The target is a hemerythrin family protein from Rhodocyclales.

Target sequence: MDMRLEDWSDKLAFGIDVIDAQHKQLFELAASFEGNGDQIRVMKTLALLGNYVKEHFRDEEQLLELCAYPDLDAHRELHRTFRDMLRDLLADAGKMSLDEIADRVRYLINGWFYNHIMVADLDYVPLLKQRLGDTG

Starting minibinder sequence: NSEDDDDFDEIELLILRLIIAIIMRAGGVKSIKDLSPEDKEILIEFAKYFSPEIYEIILKLFYGN

Predicted complex (target, then binder):
């Protein structure tokens, strides 16, 4: 069964440099899982994944807090949901082939996280642009 | 938020255990102590992406008593 996943594209760029760079880096990390059983690449990408997600969620939530985003708590809950899904995937991954691990991580990033950007992150964009662009 | 940091600490350990399982499966061994010298060096290189405490644990497993 073919699964449709969304890759990085310029429509994901909000015009908020630090956020756009971090979002793009997560998709680049997920793309690094594309390997024909390349064990070293899969292990390196796994080793980097947890820290990248942690840093991104921390930085994003700090920026939302700085800008007084009113739905910050709900946004944090969505980030917790992602962490729970990642944890569950990793707990089951010992039984998976390298290709299965890669497919599951790509589904999580290019499926779930893509939708998170387009639905939840997009909601904060007008406020952040107003507050960060207001240098008067 | 310390609760979020604790969640990522758990994720870090799950990733380490997965990397170990991948290396052991590829090497055809059932215990980390049975890894070839080459596979031990690979694991040590990846331990560097984790906390210093984890790195020391890996070194002790291979070169301790």
């Amino acid at each position: 069964m073919d699964m449709r996943l969304e890759d990085w594209s310029d429509k994901l760029a909000f015009g908020i440099d630090v956020i756009d760079a971090q979002h793009k880096q997560l998709f680049e990390l997920a793309a690094s899982f594309e390997g024909n059983g390349d064990q070293i690449r899969v292990m390196k990408t796994l080793a980097l994944l947890g820290n990248y997600v942690k840093e991104h969620f921390r930085d994003e939530e700090q920026l939302l807090e700085l800008c007084a985003y009113p739905d910050l708590d709900a946004h944090r809950e969505l980030h917790r949901t992602f962490r729970d899904m990642l944890r569950d995937l990793l707990a089951d991954a010992g039984k998976m082939s390298l290709d299965e691990i890669a497919d599951r991580v790509r589904y999580l990033i290019n499926g779930w996280f893509y939708n998170h950007i387009m639905v939840a992150d997009l909601d904060y964009v007008p406020l952040l642009k107003q507050r960060l662009g207001d240098t008067g | 938020n310390s609760e979020d940091d604790d969640d990522f600490d758990e994720i870090e350990l799950l990733i380490l255990r997965l990397i170990i399982a991948i290396i052991m499966r590829a090497g055809g061994v059932k215990s980390i102590k049975d890894l070839s010298p080459e596979d031990k060096e690979i694991l040590i290189e990846f331990a560097k992406y984790f906390s210093p405490e984890i790195y020391e644990i890996i070194l002790k497993l291979f070169y301790g008593n």

All structures and outcomes described here were computed, not measured, so every effect on binding is a prediction.

The first variant combined Phe8→Trp, Leu18→Lys and Ile22→Trp in the binder's first helix. Phe8 had touched the target's Val53, Lys54 and Arg83, Leu18 its Leu46, Ala93 and Ile101, and Ile22 its Gln39, Met43 and Leu98. The variant ranked far worse than the start and could not be placed reliably on the target. A charge in a hydrophobic site or the bulk of two tryptophans could be responsible, but their effects could not be separated.

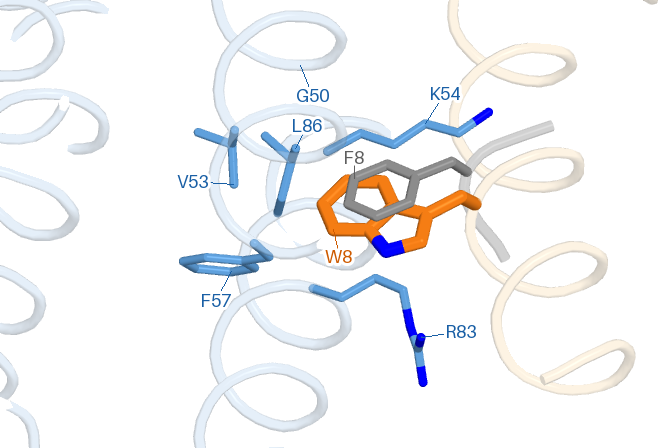
Phe8→Trp near the target's Val53, Lys54 and Arg83, with the old side chain gray, the new one orange and target residues blue. Dashes in these pictures mark polar contacts in a single prediction; the text goes by what most predictions agree on, which may be fewer bonds.

Tyr49→Lys, in the second helix, replaced a ring that lay against the target's Lys44, Ala47 and Leu48. This mutation alone made the design rank far worse, with no dependable binding mode. Lysine lacks the ring's broad packing surface and would bring a positive charge near the target's Lys44, both plausible costs.

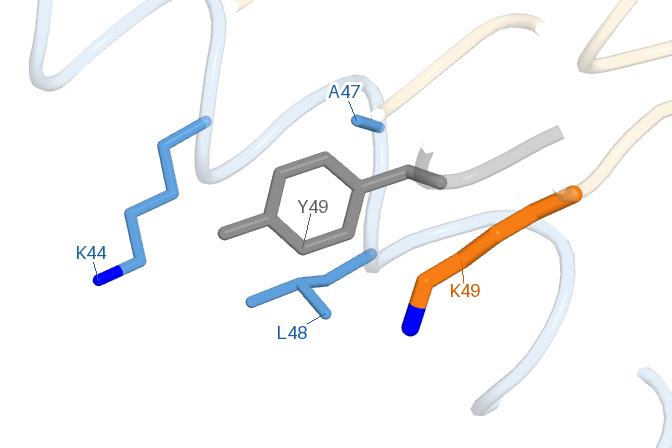
Tyr49→Lys, laid onto the earlier design's pose, beside the target's Lys44, Ala47 and Leu48.

Next came Ile11→Asp, Leu18→Phe and Ile23→His. Ile11 had rested on the target's Arg83, Leu86 and Arg87, Leu18 on its hydrophobic patch around Leu46, and Ile23 on its Met43. The result ranked far worse, and the predicted arrangement was uncertain. Aspartate might seem suited to two arginines, but it cannot replace nonpolar packing against their stems and Leu86. The two new rings may also have fitted poorly.

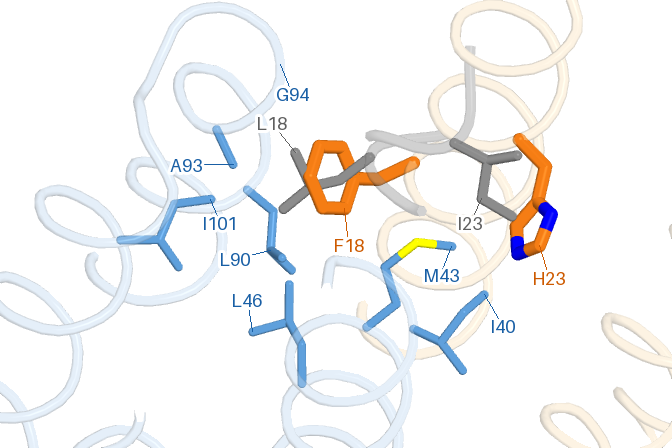
Leu18→Phe and Ile23→His with the target's Met43, Leu46, Ala93 and Ile101.

Leu18→Glu, Ile22→Leu and Ala26→Gly altered two hydrophobic contact residues of the first helix and an alanine that only grazed the target's Gln39. Together they ranked worse. Glu18 touched the target's Leu90 and Ala93 but not Leu46 or Ile101, Leu22 lost the target's Gln39, and the binder's Arg25 lost its hydrogen bond to the target's Gly94 backbone. Burying a carboxylate among nonpolar groups is a likely penalty, and glycine may have loosened the helix.

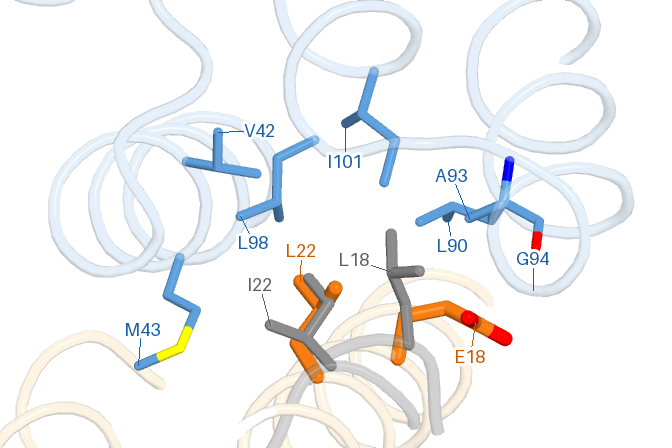
Ile22→Leu and Leu18→Glu near the target's Met43, Leu90, Ala93 and Leu98.

Ile44→Leu changed a second-helix residue with no consistent contact with the target. The ranking was essentially unchanged, and the mutation was not kept. Leucine made no lasting contact either, as might be expected of a conservative swap away from the interface.

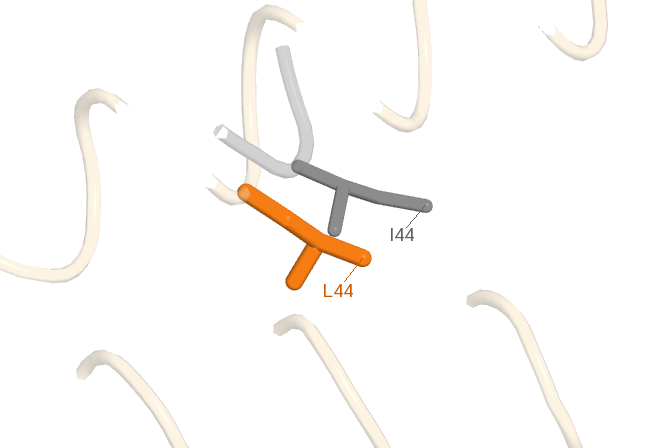
Ile44→Leu, with no target residue close enough to be drawn.

Leu14→Phe was paired with Ile23→Leu. Leu14 had packed against the target's Arg87 and Leu90, and Ile23 against its Met43. The pair ranked far worse and yielded no trustworthy complex. Both replacements were hydrophobic, so shape or size may have been the difficulty, though neither could be singled out.

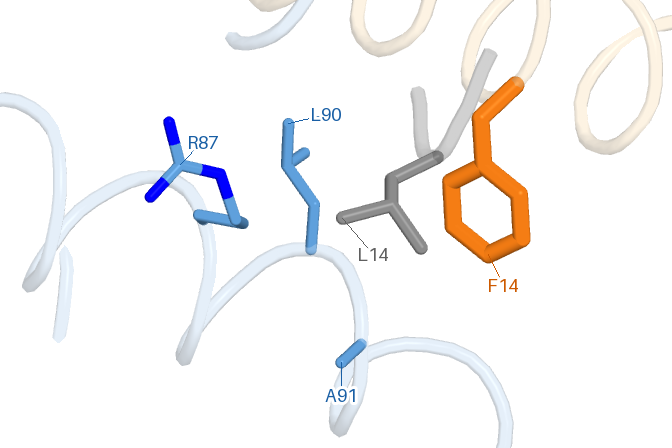
Leu14→Phe beside the target's Arg87, Leu90 and Ala91.

Phe46→Thr removed a second-helix ring that spanned the target's Ile40, Met43 and Lys44. This variant ranked far better and replaced the start as the working design. Thr46 touched only the target's Met43, but the first helix formed new contacts: Asp9 with the target's Lys54 and Arg83, and Glu12 with its Gly50. The binder's Asp4 also left the like-charged target Glu61, giving up a salt bridge to Arg80. The smaller side chain probably let the binder settle differently, showing that a residue with many contacts can still be an obstacle.

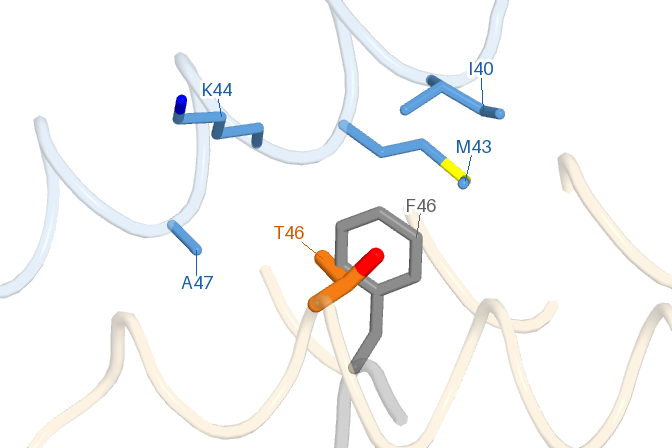
Phe46→Thr with the target's Ile40, Met43, Lys44 and Ala47.

On this background, Leu14→Phe was combined with Ile22→Tyr. Leu14 still met the target's Arg87 and Leu90, and Ile22 its Gln39, Met43 and Leu98. The ranking fell below that of the working design. Tyr22 hydrogen-bonded to the target's backbone at Ala93 and Met96 but left Gln39 and Met43, while Phe14 exchanged the target's Arg87 for Ala91. The binder's Arg25 lost its bond to the target's Gly94. The new interactions apparently did not repay those displaced.

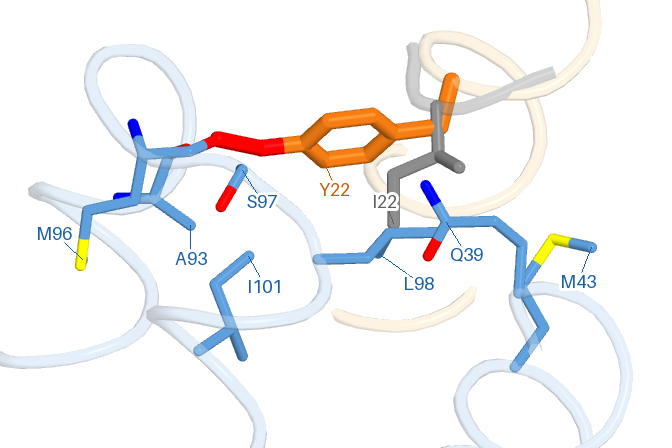
Ile22→Tyr among the target's Met43, Ala93, Met96, Leu98 and Ile101.

Phe50→Ile trimmed a second-helix side chain that rested on the target's Ala47. It ranked worse. Isoleucine kept that contact, but the binder's Asp9 and Glu12 lost their recent gains, and Asp4 returned to the vicinity of the target's Glu61. In this background, the cost seemed to come from a shift in the binder's position.

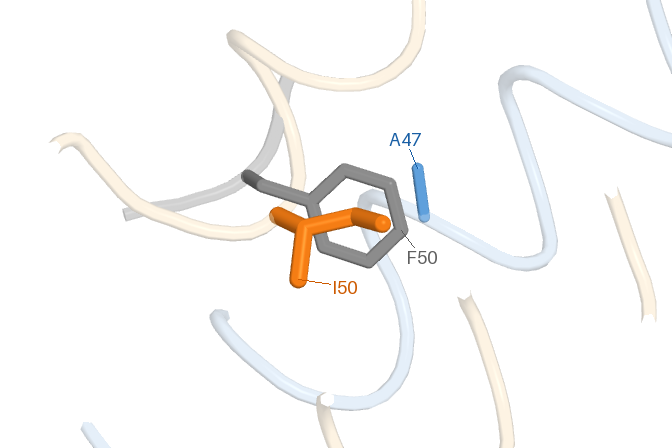
Phe50→Ile next to the target's Ala47.

Ile23→Gln replaced a residue lying on the target's Met43, and the accompanying Gly64→Asn changed a loop position off the interface. The variant ranked better, and both mutations entered the working design. Gln23 formed a hydrogen bond with the target's Gln39, while Asn64 found no regular partner. An amide suits the border between hydrophobic and polar surface, making Gln23 the likelier contributor, although it was never tested alone.

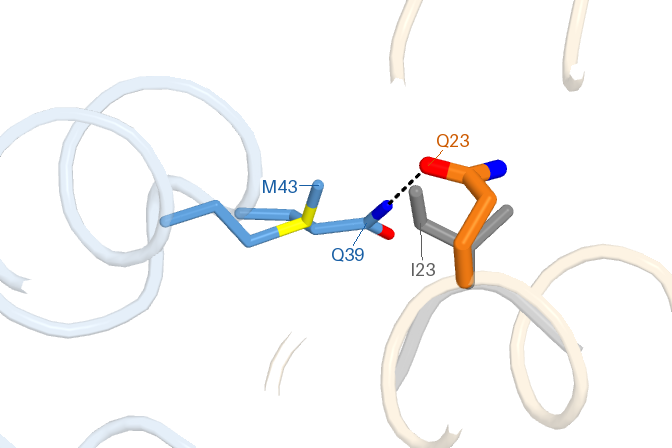
Ile23→Gln with the target's Gln39 and Met43.

Ile15→Met was then combined with Ile44→Leu and Phe50→Ile. Ile15 had packed on the target's Leu46 and Leu90, Ile44 had no stable partner, and Phe50 touched the target's Ala47. The combination ranked far worse. Met15 added a contact with the target's Ala47, but the binder's Leu18 lost the target's Ile101, and Asp9 and Glu12 lost packing contacts. The longer methionine may have disturbed the seating of the helix, though Phe50→Ile had already been unfavorable alone.

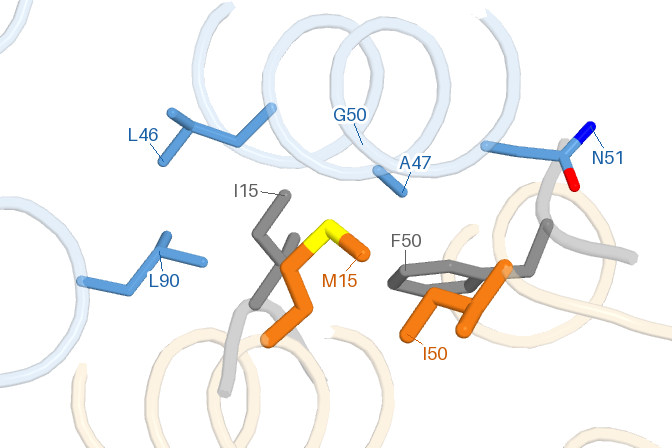
Ile15→Met and Phe50→Ile near the target's Leu46, Ala47 and Leu90.

Glu10→Lys reversed the charge of a first-helix residue lying against the target's Arg87. The design ranked worse for it. Lys10 made no persistent contact with the target, and the binder's Asp9 came away from the target's Lys54. This arginine-rich stretch of the target probably attracts an acid and repels a lysine.

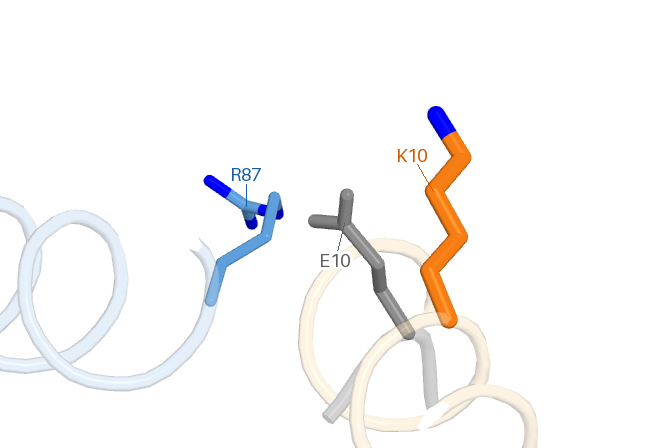
Glu10→Lys beside the target's Arg87.

Another variant carried Ile11→Pro, Leu14→Met and Lys60→Asp. Ile11 had touched the target's Leu86, Arg87 and Leu90, and Leu14 the latter two, while Lys60 lay off the interface in the third helix. It ranked worse than the working design. Pro11 now met the target's Val53 and Arg83, Met14 moved toward its Arg83 and Leu86, and the binder's Ile15 lost the target's Leu90. Proline cannot donate a backbone hydrogen bond, so a distorted helix is a plausible cause of this rearrangement.

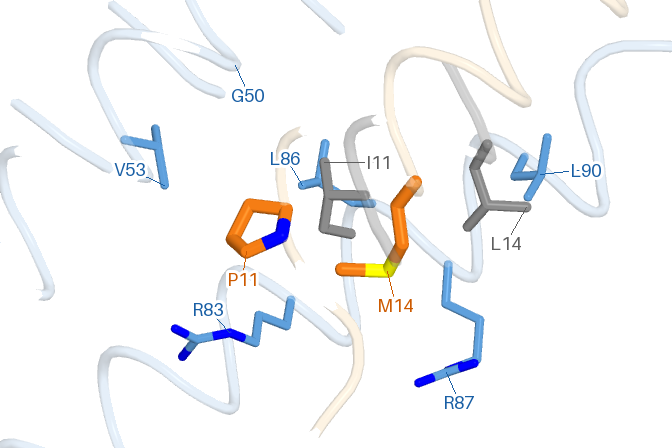
Ile11→Pro and Leu14→Met with the target's Val53, Arg83, Leu86 and Arg87.

Ile15→Ala shortened the side chain that bridged the target's Leu46 and Leu90. A worse ranking followed. Alanine only brushed the two leucines, and the binder's Leu18 traded the target's Ile101 for Leu46. A methyl group was probably too small to fill this hydrophobic space.

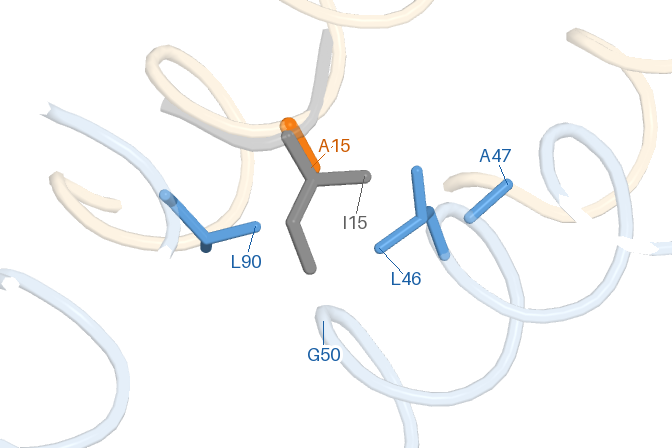
Ile15→Ala between the target's Leu46 and Leu90.

Phe8→Asp was tried with Tyr49→Lys. By then Phe8 no longer touched the target consistently, whereas Tyr49 still covered its Lys44, Ala47 and Leu48. The variant ranked worse. Asp8 packed against the target's Lys54 and formed a salt bridge with its Arg83, while Lys49 kept the target's Ala47 and Leu48 but lost Lys44. Given its earlier effect alone, Tyr49→Lys was the likelier liability.

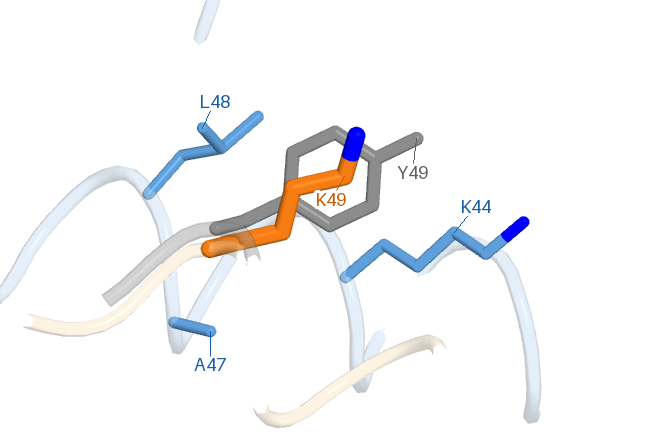
Tyr49→Lys beside the target's Lys44, Ala47 and Leu48.

Tyr49→Lys was also paired with Ile19→Leu, which changed a first-helix residue packed on the target's Met43 and Leu46. This design ranked far worse, and its placement on the target was unreliable. Losing the tyrosine again probably contributed, so the result said little about leucine at position 19.

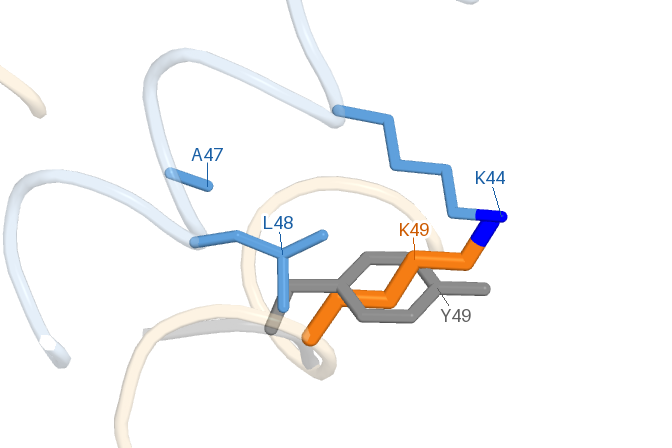
Tyr49→Lys, laid onto the earlier design's pose, with the target's Lys44, Ala47 and Leu48.

Val29→Ile, in a loop, and Tyr55→Lys, in the third helix, changed two residues that made no sustained contact with the target. The variant ranked far worse. Neither new residue engaged the target, yet the binder's Gln23 lost its hydrogen bond to the target's Gln39, and Glu53 lost a salt bridge to the target's Lys54. Direct contacts did not explain this; the mutations may have altered the binder's own packing.

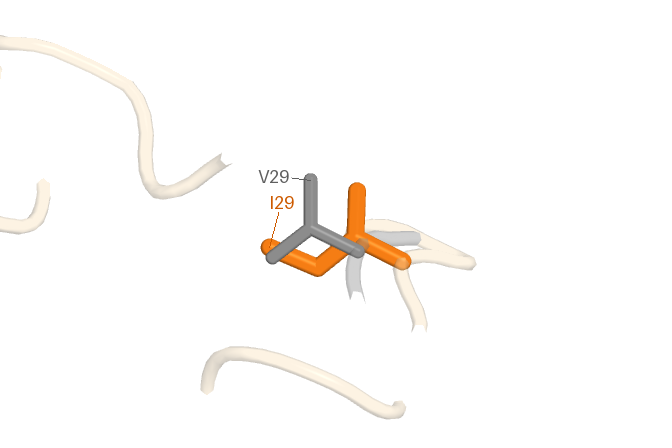
Val29→Ile, with no target residue near enough to be drawn.

Phe8→Asp was then tested alone, again replacing a ring with no firm hold on the target. It ranked about level with the working design and was not adopted. Asp8 engaged the target's Lys54 and Arg83, and the binder's Asp4 paired with the target's Arg80 while nearing Glu61. Meanwhile the binder's Asp9 lost packing on the target's Lys54, as did Glu10 and Ile11 on its Arg87. Gains and losses seemed to cancel, which further implicated Tyr49→Lys in the earlier pairing.

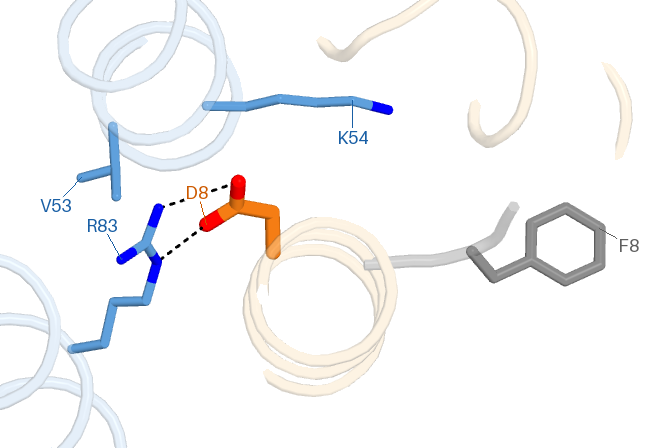
Phe8→Asp near the target's Val53, Lys54 and Arg83, with the old binder laid onto the new pose.

Phe8→Asp, Leu14→Met and Phe50→Ile were brought together. Phe8 had no steady partner, Leu14 lay on the target's Arg87 and Leu90, and Phe50 on its Ala47. The trio ranked better and became the working design. Asp8 again formed a salt bridge with the target's Arg83, Met14 kept leucine's contacts and added the target's Ala91, and Ile50 held the target's Ala47 while its backbone hydrogen-bonded to Asn51. Alone, Phe8→Asp had been neutral and Phe50→Ile unfavorable, and Leu14→Met was never isolated. The gain may have come from methionine's flexible reach or from the three fitting one pose together.

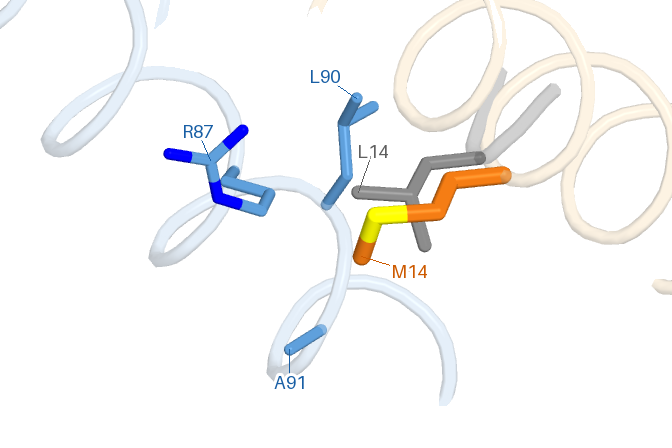
Leu14→Met against the target's Arg87, Leu90 and Ala91.

That variant was the best overall. It carried Phe8→Asp, Leu14→Met, Ile23→Gln, Phe46→Thr, Phe50→Ile and Gly64→Asn, and ranked far better than the start, with a confidently predicted interface.

Final sequence: NSEDDDDDDEIELMILRLIIAIQMRAGGVKSIKDLSPEDKEILIETAKYISPEIYEIILKLFYNN

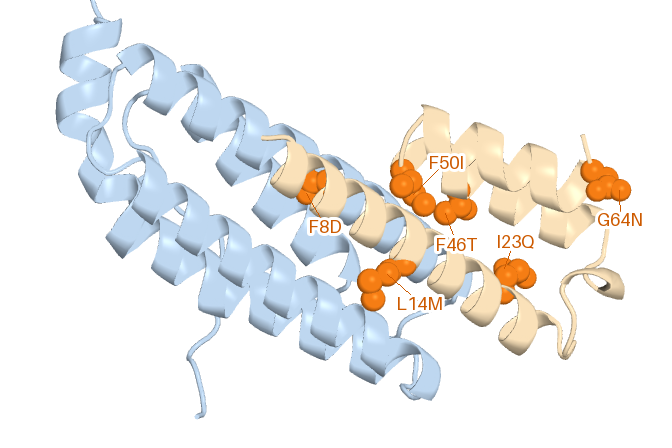
The whole final complex, with the target pale blue, the binder pale orange and side chains that differ from the start as orange spheres.

Against this target, the predictions favored a first helix with an aliphatic face: Ile11, Met14, Ile15, Leu18, Ile19 and Ile22, covering the target's Met43, Leu46, Leu86, Leu90, Ala93 and Leu98. Variants that put charges, aromatic rings or proline on this face ranked worse, although always with several mutations at once, and alanine at position 15 appeared too small.

At one end, the favored design set acids at positions 4, 8, 10 and 12 against the target's Arg80, Arg83, Arg87 and Lys54, respectively, and lysine at position 10 was disfavored. At the other end, Gln23 hydrogen-bonded to the target's Gln39, and Arg25 to its backbone at Gly94 and Met96.

On the second helix, the predictions favored a small threonine over phenylalanine at position 46, the clearest single gain, and tyrosine over lysine at position 49, facing the target's Lys44, Ala47 and Leu48. Position 50 supplied a hydrophobic contact with the target's Ala47, with isoleucine favored only alongside Asp8 and Met14. Changing Val29 and Tyr55 together was strongly disfavored, so residues away from the interface should not be assumed free to vary.